Fitting a nanobody to a HEAT repeat protein

A histidine sits in a loop beside a group of helices in our target, a HEAT repeat domain-containing protein from a Cloacimonadota bacterium. Its ring can both hydrogen-bond and lie against other rings.

The target sequence, possibly one domain of the protein: MKKDIKEEFIHLSLRYIDGIKNGPLSRSNAACKKLRQICKVKCESDDKGHKFFSELIAHDEPAVRLWAATFLYLSDPIAATAEFQALEKLRVSHVSAFAFGSLLDIKNGNYKIIFD

The starting nanobody, 122 residues long: QVQLQESGGGLVQAGGSLRLSCAASGRTSSTYIMGWFRQAPGKEREFVAAVELENGDTYNADSVKGRFTISRDNAKNTVSLQMNSLKPEDTAVYYCAARSPSGRPGEFYDYWGQGTQVTVSS

Predicted starting complex, target first:
Amino acid sequence: MKKDIKEEFIHLSLRYIDGIKNGPLSRSNAACKKLRQICKVKCESDDKGHKFFSELIAHDEPAVRLWAATFLYLSDPIAATAEFQALEKLRVSHVSAFAFGSLLDIKNGNYKIIFD
Amino acid sequence: QVQLQESGGGLVQAGGSLRLSCAASGRTSSTYIMGWFRQAPGKEREFVAAVELENGDTYNADSVKGRFTISRDNAKNTVSLQMNSLKPEDTAVYYCAARSPSGRPGEFYDYWGQGTQVTVSS
């Protein structure tokens, strides 16, 4: 059975936060690497992942919206920035801090998407 | 590029208090979150508390809420953890951790200290 890449993205986003909060941190590191691999594929497509990540920024889970916004920035920086601002205001442990860090990078002209 | 040094650990009786400090040095101007993790023998490293350095917002693990308070002194590049009402279950090596911008792959926290031992006797 072919795995749905959208469902995989959702699972990895949740696994990333779980590893930070509940351990092991290696789980979060592995999830991050796989998320960046999905981003590489989608961001190299014709729309730079715009449709894929725009659908995911509507997801119920803040961790999913965080990663979707992170990668949406390449194709829609305005929408990605708005989502980081919303996530920052939620005060969800580590998700909101990640969003704040992304906003700081954007403000300082240092925001980069890293594919590995 | 950023070095973290913990201090303030030691032996304390249950119900007592300790204050841990973490001094950051090196290229600290872009560090935006610092926090504390702990690791008891045979267990995985777990989150304790964190503070966002620009706005002062704090986050605590449920197990320490109401007992531990994280704070930052921006002028000294120091983060402190006030630990009150200590329990034997709080016995662990406590690690300071920091995150800088620039989208480093892998771990959320890029920099770690060497740790300081906290032992709470019953």

Numbering is sequential along each chain, with no antibody scheme. That histidine is the target's His94, and the nanobody approaches it and nearby helices with its three binding loops, CDR1 to CDR3, and some framework. Each round changes the best nanobody so far, the incumbent, and is compared with it. All structures, and all verdicts on whether binding rises, falls or holds, come from computation rather than measurement.

Round 1. What does Gly106Asn/Phe108Ser do in CDR3? Prediction: computed binding goes down. The incumbent's Phe108 rests against the target's Ile20, His94 and Phe98, while Gly106 grazes the target's Tyr16 and Cys32. The variant cannot be placed reliably. Serine probably leaves that largely greasy patch uncovered, though either change could be responsible.

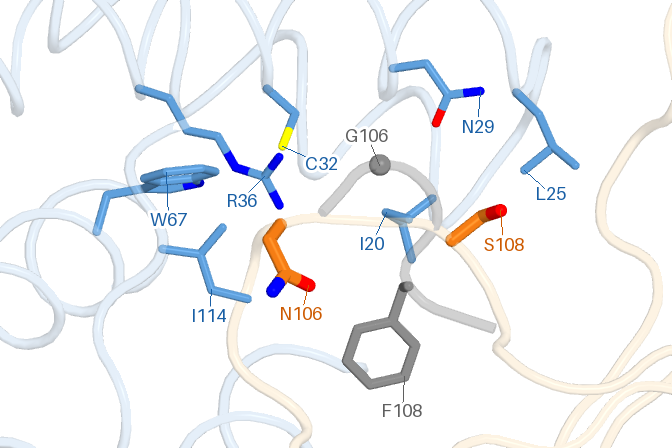
Gly106Asn/Phe108Ser near the target's Ile20, Cys32 and Arg36, with old side chains gray, new ones orange and target residues blue. Throughout, dashed lines are the polar contacts of just the one model drawn; the text counts only contacts that most of the models share.

Round 2. What about Gly103Arg, also in CDR3? Prediction: computed binding probably goes down. Gly103 only brushes the target's Asp105 and Ile114, and the variant has no dependable docked position. The loop may need glycine's small size or flexibility here.

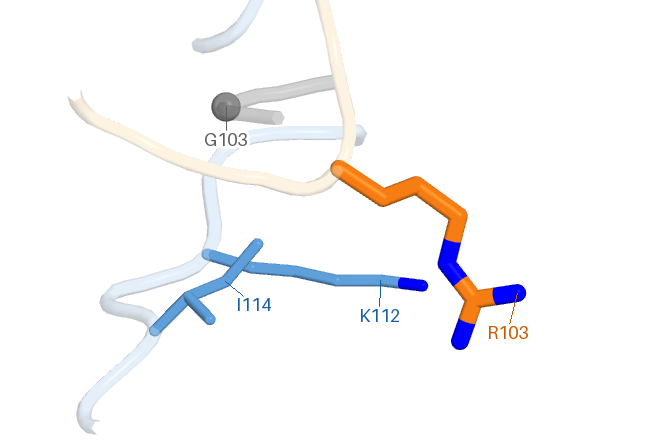
Gly103Arg laid onto the incumbent's pose, beside the target's Lys112 and Ile114.

Round 3. How does Tyr32Leu/Phe108Asp fare? Prediction: down goes computed binding. Tyr32 in CDR1 covers the target's Ala97, Phe100 and Gly101, a helical surface whose small residues leave room for a ring. Two aromatic contacts are given up at once and the variant's placement is uncertain, so their shares cannot be separated.

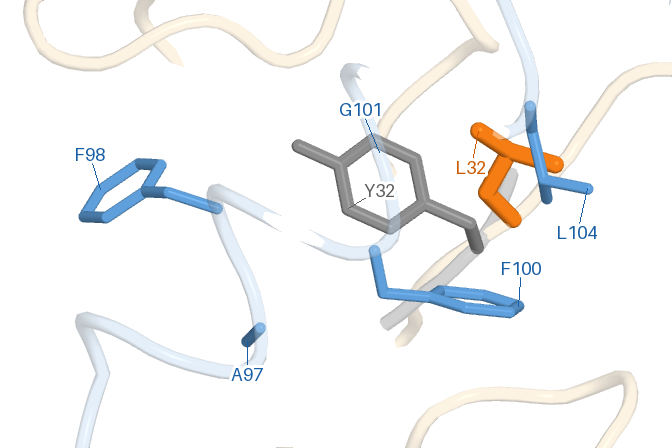
Tyr32Leu by the target's Ala97, Phe100 and Gly101.

Round 4. What happens with Phe108Gln alone? Prediction: computed binding drops. No convincing complex emerges, and this time one change accounts for it. A polar amide seems a poor substitute for a ring against the target's Ile20, His94 and Phe98.

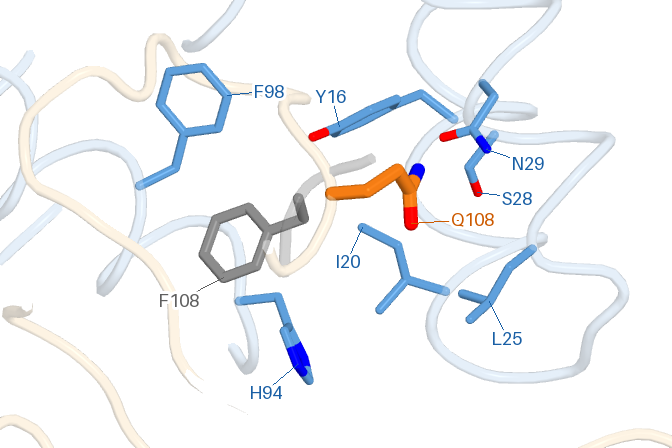
Phe108Gln laid onto the incumbent's pose, among the target's Ile20, His94 and Phe98.

Round 5. What comes of Asp57Thr in CDR2? Prediction: computed binding goes up, making this the incumbent. Asp57's salt bridge to the target's Arg91 disappears, and threonine finds no lasting partner. Elsewhere, the nanobody's Gly103 gains a backbone-to-backbone hydrogen bond with the target's Lys112. The local contacts do not explain the gain.

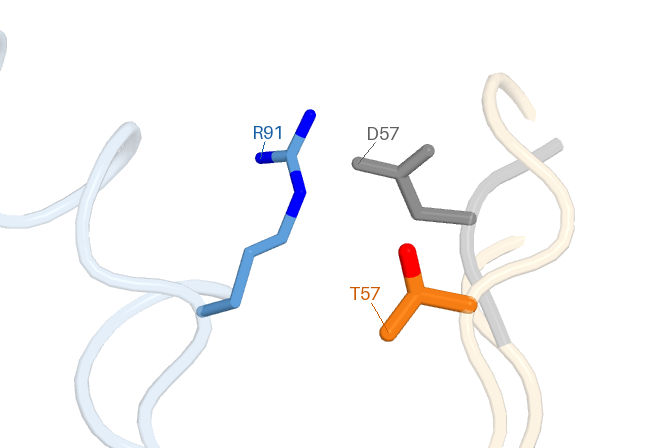
Asp57Thr beside the target's Arg91.

Round 6. And Glu54His, in the same loop? Prediction: computed binding rises sharply, and the change is kept. The incumbent's glutamate only skims the target's Phe100, whereas histidine settles against it. The nanobody's Tyr59 also picks up the target's Val92. A ring plausibly suits phenylalanine better, and removing a negative charge near the target's Glu88 may help.

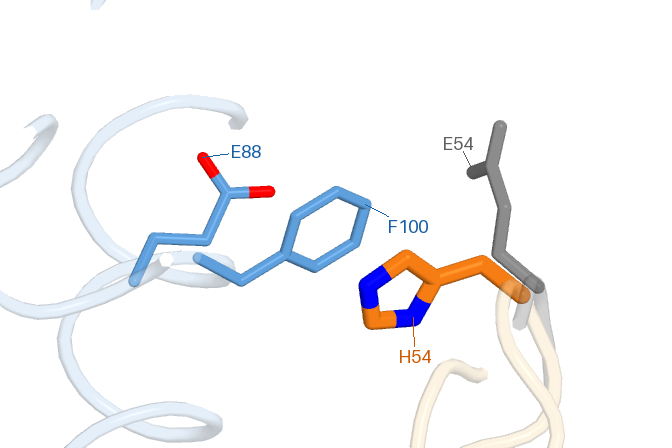
Glu54His with the target's Glu88 and Phe100.

Round 7. Where does His54Arg/Tyr109Asp lead? Prediction: to a steep fall in computed binding. His54 had lain against the target's Phe100, and Tyr109 in CDR3 had both leaned on and hydrogen-bonded to the target's His94. With charges replacing both rings, no trustworthy arrangement is found. Either loss could be to blame.

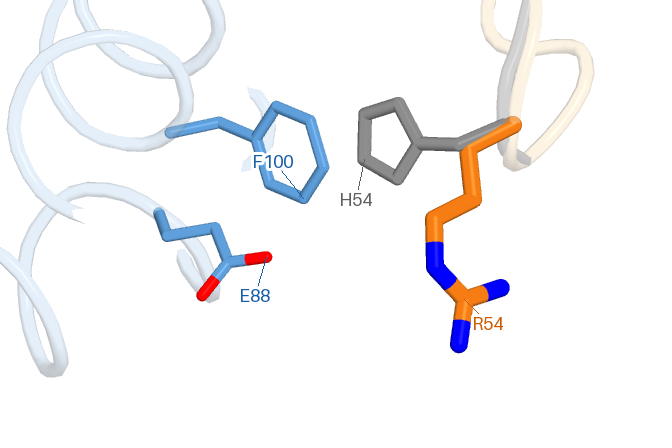
His54Arg laid onto the incumbent's pose, near the target's Glu88 and Phe100.

Round 8. What is the effect of Ile33Glu/Arg104Gln, in CDR1 and CDR3? Prediction: computed binding goes far down. Glu33 hydrogen-bonds to the target's His94, which isoleucine only grazed. Arg104 had rested on the target's Ile114; glutamine adds the target's Thr70 and Ile113, plus hydrogen bonds to its backbone. However, the nanobody's Phe47, Tyr59 and Pro101 lose the target's His94, Val92 and Leu104, respectively. The new contacts may not repay that rearrangement or the cost of burying a charge.

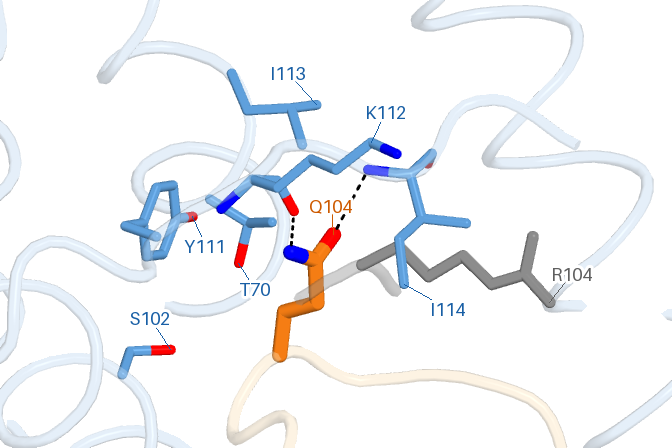
Arg104Gln near the target's Thr70, Lys112, Ile113 and Ile114, with the old binder laid onto the new pose.

Round 9. How about Pro105Met/Phe108Glu in CDR3? Prediction: a large drop in computed binding. Methionine keeps proline's contacts with the target's Trp67 and Thr70 and reaches its Tyr16, Leu66 and Arg36. Glu108, though, retains only the target's Ile20, and the nanobody's Gly106 and Glu107 let go of the target's Tyr16 and Asn29. Given round 4, the missing ring is the likelier cause.

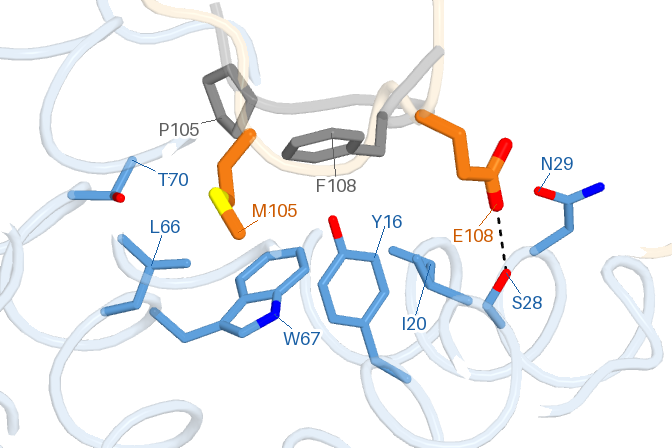
Pro105Met/Phe108Glu among the target's Tyr16, Ile20, Trp67 and Thr70.

Round 10. What does Tyr59Gly do in CDR2? Prediction: computed binding falls a long way. Tyrosine lies along the target's Val92 and Ser93, and without it the nanobody has no reliable placement. Glycine offers no side chain to cover that loop and may also loosen CDR2.

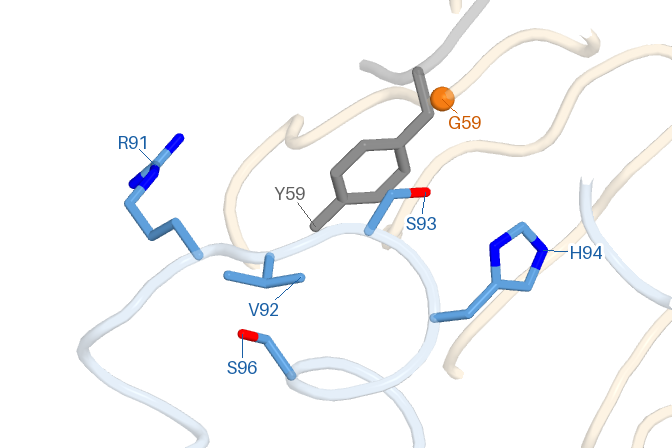
Tyr59Gly beside the target's Val92 and Ser93.

Round 11. What follows from Ile33Val/Pro105Asn? Prediction: computed binding climbs, and both changes carry forward. Val33, like isoleucine, scarcely meets the target. Asn105 trades proline's contacts with the target's Trp67 and Thr70 for its Arg36, Ile113 and Ile114, hydrogen-bonding through its own backbone to Arg36 and through its side chain to Ile114's backbone. The nanobody's Arg99 also gains the target's Phe98. Asparagine can donate hydrogen bonds that proline cannot, which may help, but neither change is tested alone.

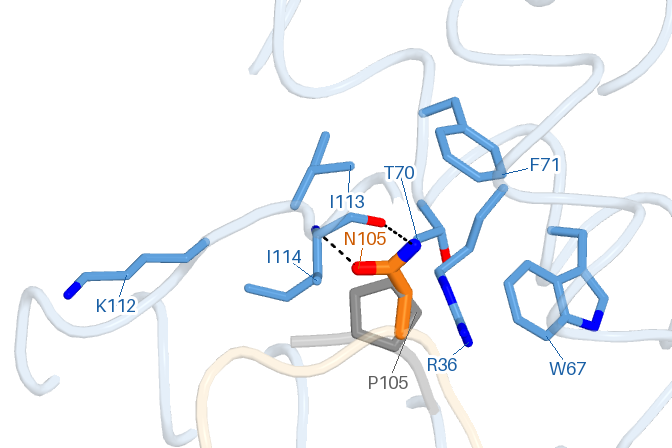
Pro105Asn with the target's Arg36, Trp67, Ile113 and Ile114.

Round 12. Does Ser100Thr in CDR3 make a difference? Prediction: computed binding holds about level, so the incumbent stays. Neither residue keeps contact with the target, and the extra methyl group apparently has little to affect.

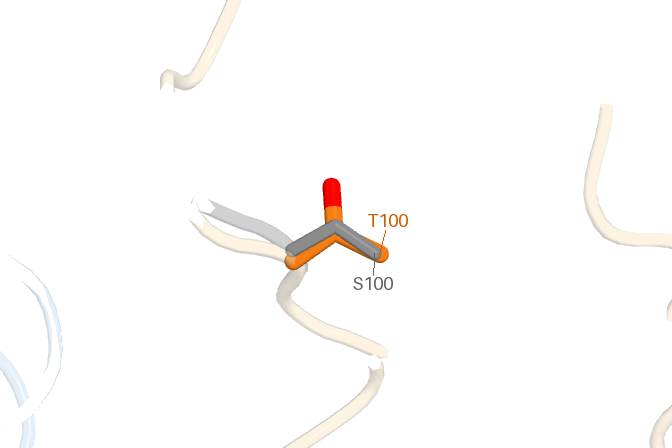
Ser100Thr, with no target residue close enough to be drawn.

Round 13. How does Phe108Leu compare? Prediction: computed binding goes down heavily. Leucine keeps the target's Ile20 but turns from its His94 and Phe98 toward its Tyr16, Ser28 and Asn29. The nanobody's neighbouring residues 105 to 107 each lose a contact. Being hydrophobic seems insufficient here without the ring's reach and flat face.

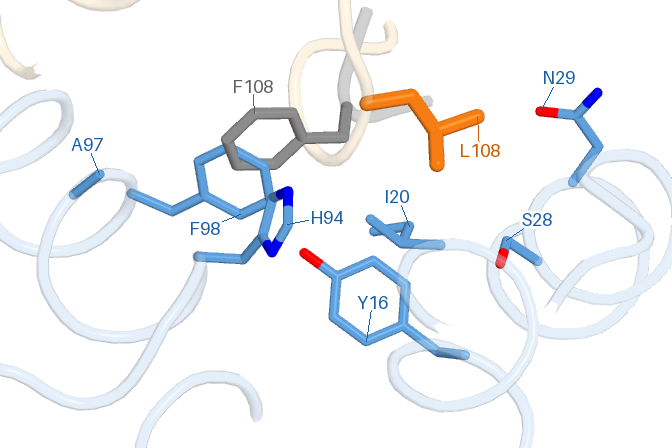
Phe108Leu among the target's Tyr16, Ile20, His94 and Phe98.

Round 14. What about Tyr59Phe? Prediction: little change in computed binding, and the incumbent remains. Phenylalanine still covers the target's Val92 and Ser93 and adds its Arg91, while the nanobody's Arg99 loses the target's Phe98. Read alongside round 10, this suggests that the ring matters and the hydroxyl is optional.

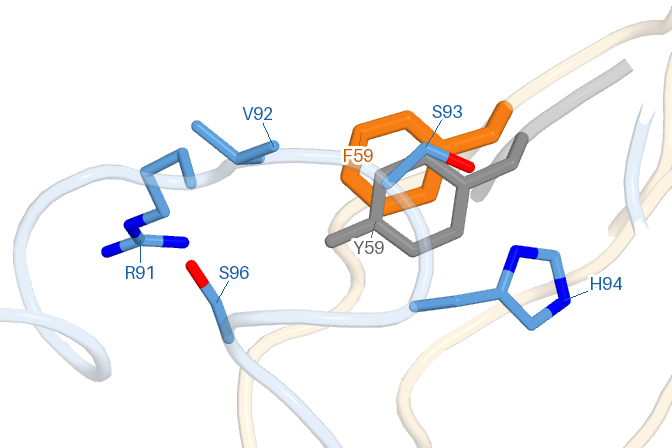
Tyr59Phe along the target's Arg91, Val92 and Ser93.

Round 15. What does Phe108Glu do by itself? Prediction: computed binding plunges. Glutamate abandons the target's Ile20, His94 and Phe98 for a salt bridge with its Arg36, and the nanobody's Gly106 loses its backbone hydrogen bond to the target's Tyr16. The ion pair apparently cannot replace the aromatic contacts. This change could alone account for round 9.

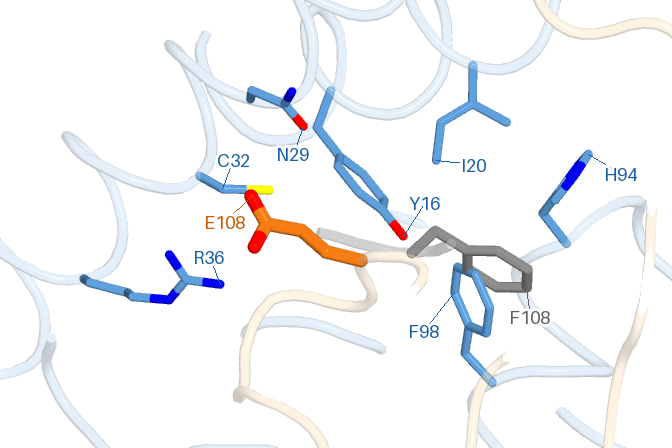
Phe108Glu with the target's Ile20, Arg36, His94 and Phe98.

Round 16. How does Arg99Leu/Ser102Lys play out in CDR3? Prediction: computed binding is much lower. Arg99 had leaned on the target's Phe98, while Ser102 just brushed the target's Asp105. The variant's position is unresolved. Arginine's long, flat-tipped side chain may support the interface or the loop itself, but the pair leaves the cause open.

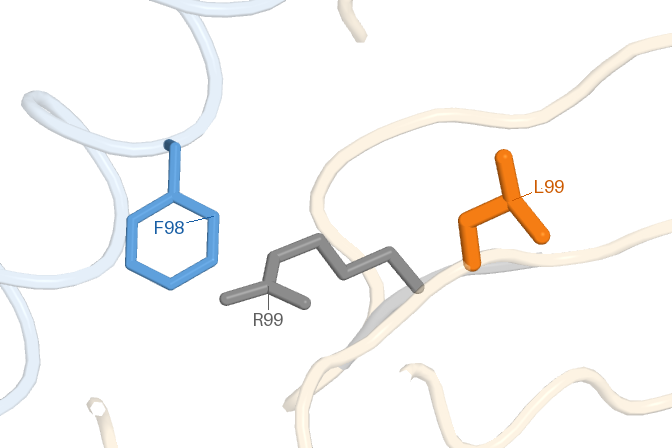
Arg99Leu beside the target's Phe98.

Round 17. What happens with Ser102Arg? Prediction: computed binding is roughly unchanged, and the incumbent stands. Like serine, arginine makes only glancing contact with the target's Asp105, with no salt bridge. A long, positive side chain seems tolerated here, which points suspicion in round 16 toward Arg99Leu.

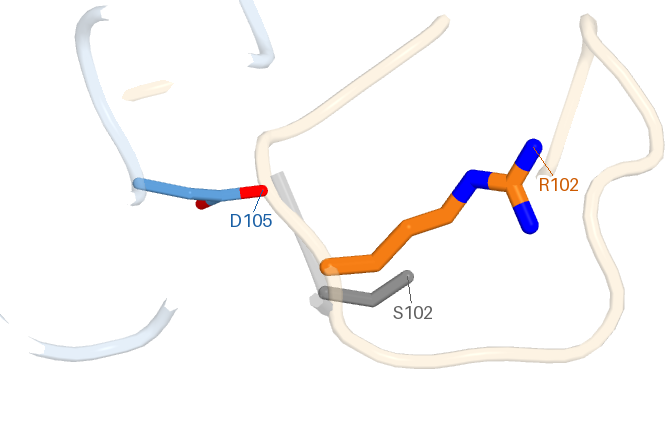
Ser102Arg near the target's Asp105.

Round 18. What comes of Thr57Asp/Pro101Ile? Prediction: computed binding goes up, and both changes are kept. Thr57, by now hydrogen-bonded to the target's Arg91, gives way to the original salt bridge. In CDR3, Ile101 sits against the target's Leu104, which proline only skimmed. The nanobody's Arg104 gains a salt bridge with the target's Asp105, a hydrogen bond to its Asn110 backbone and contact with its Lys112. Since removing Asp57 helps in round 5, the hydrophobic isoleucine is a tempting explanation, but its effect is not isolated.

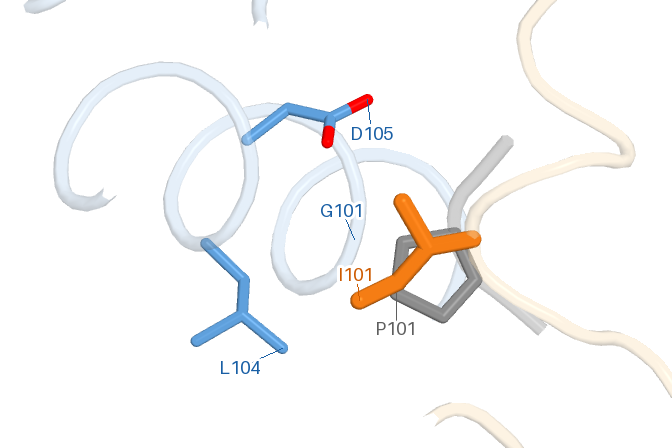
Pro101Ile beside the target's Gly101, Leu104 and Asp105.

The best design overall comes from round 18 and differs from the start by Ile33Val/Glu54His/Pro101Ile/Pro105Asn. Its computed binding is far higher, and its interface is modelled with confidence.

Its sequence: QVQLQESGGGLVQAGGSLRLSCAASGRTSSTYVMGWFRQAPGKEREFVAAVELHNGDTYNADSVKGRFTISRDNAKNTVSLQMNSLKPEDTAVYYCAARSISGRNGEFYDYWGQGTQVTVSS

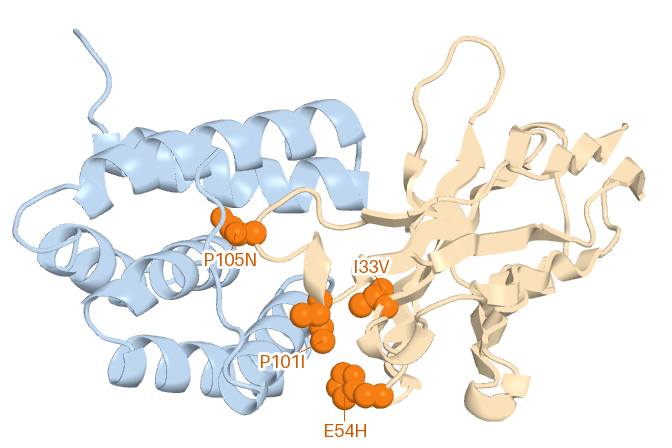
The whole final complex, with the target pale blue, the nanobody pale orange and side chains that differ from the start as orange spheres.

So what does this target want? The predictions chiefly favor rings: the nanobody's Phe108 against the target's Ile20, His94 and Phe98, His54 against the target's Phe100, and tyrosine or phenylalanine at position 59 along the target's Val92 and Ser93. The nanobody's Tyr32, Arg99, Arg104 and Tyr109 also look worth keeping, though each is replaced only as part of a pair.

With the same caveat, the predictions favor a hydrophobic Ile101 facing the target's Leu104, and Asn105 hydrogen-bonding to the target's Ile114 backbone. Nanobody positions 100 and 102 tolerate the single changes tried, and the evidence at 57 is mixed. They argue against losing the ring at 108, even to leucine, against stripping 59 down to glycine and, less firmly, against arginine at 103. A new salt bridge or hydrogen bond is not expected to pay if it costs one of the aromatic contacts.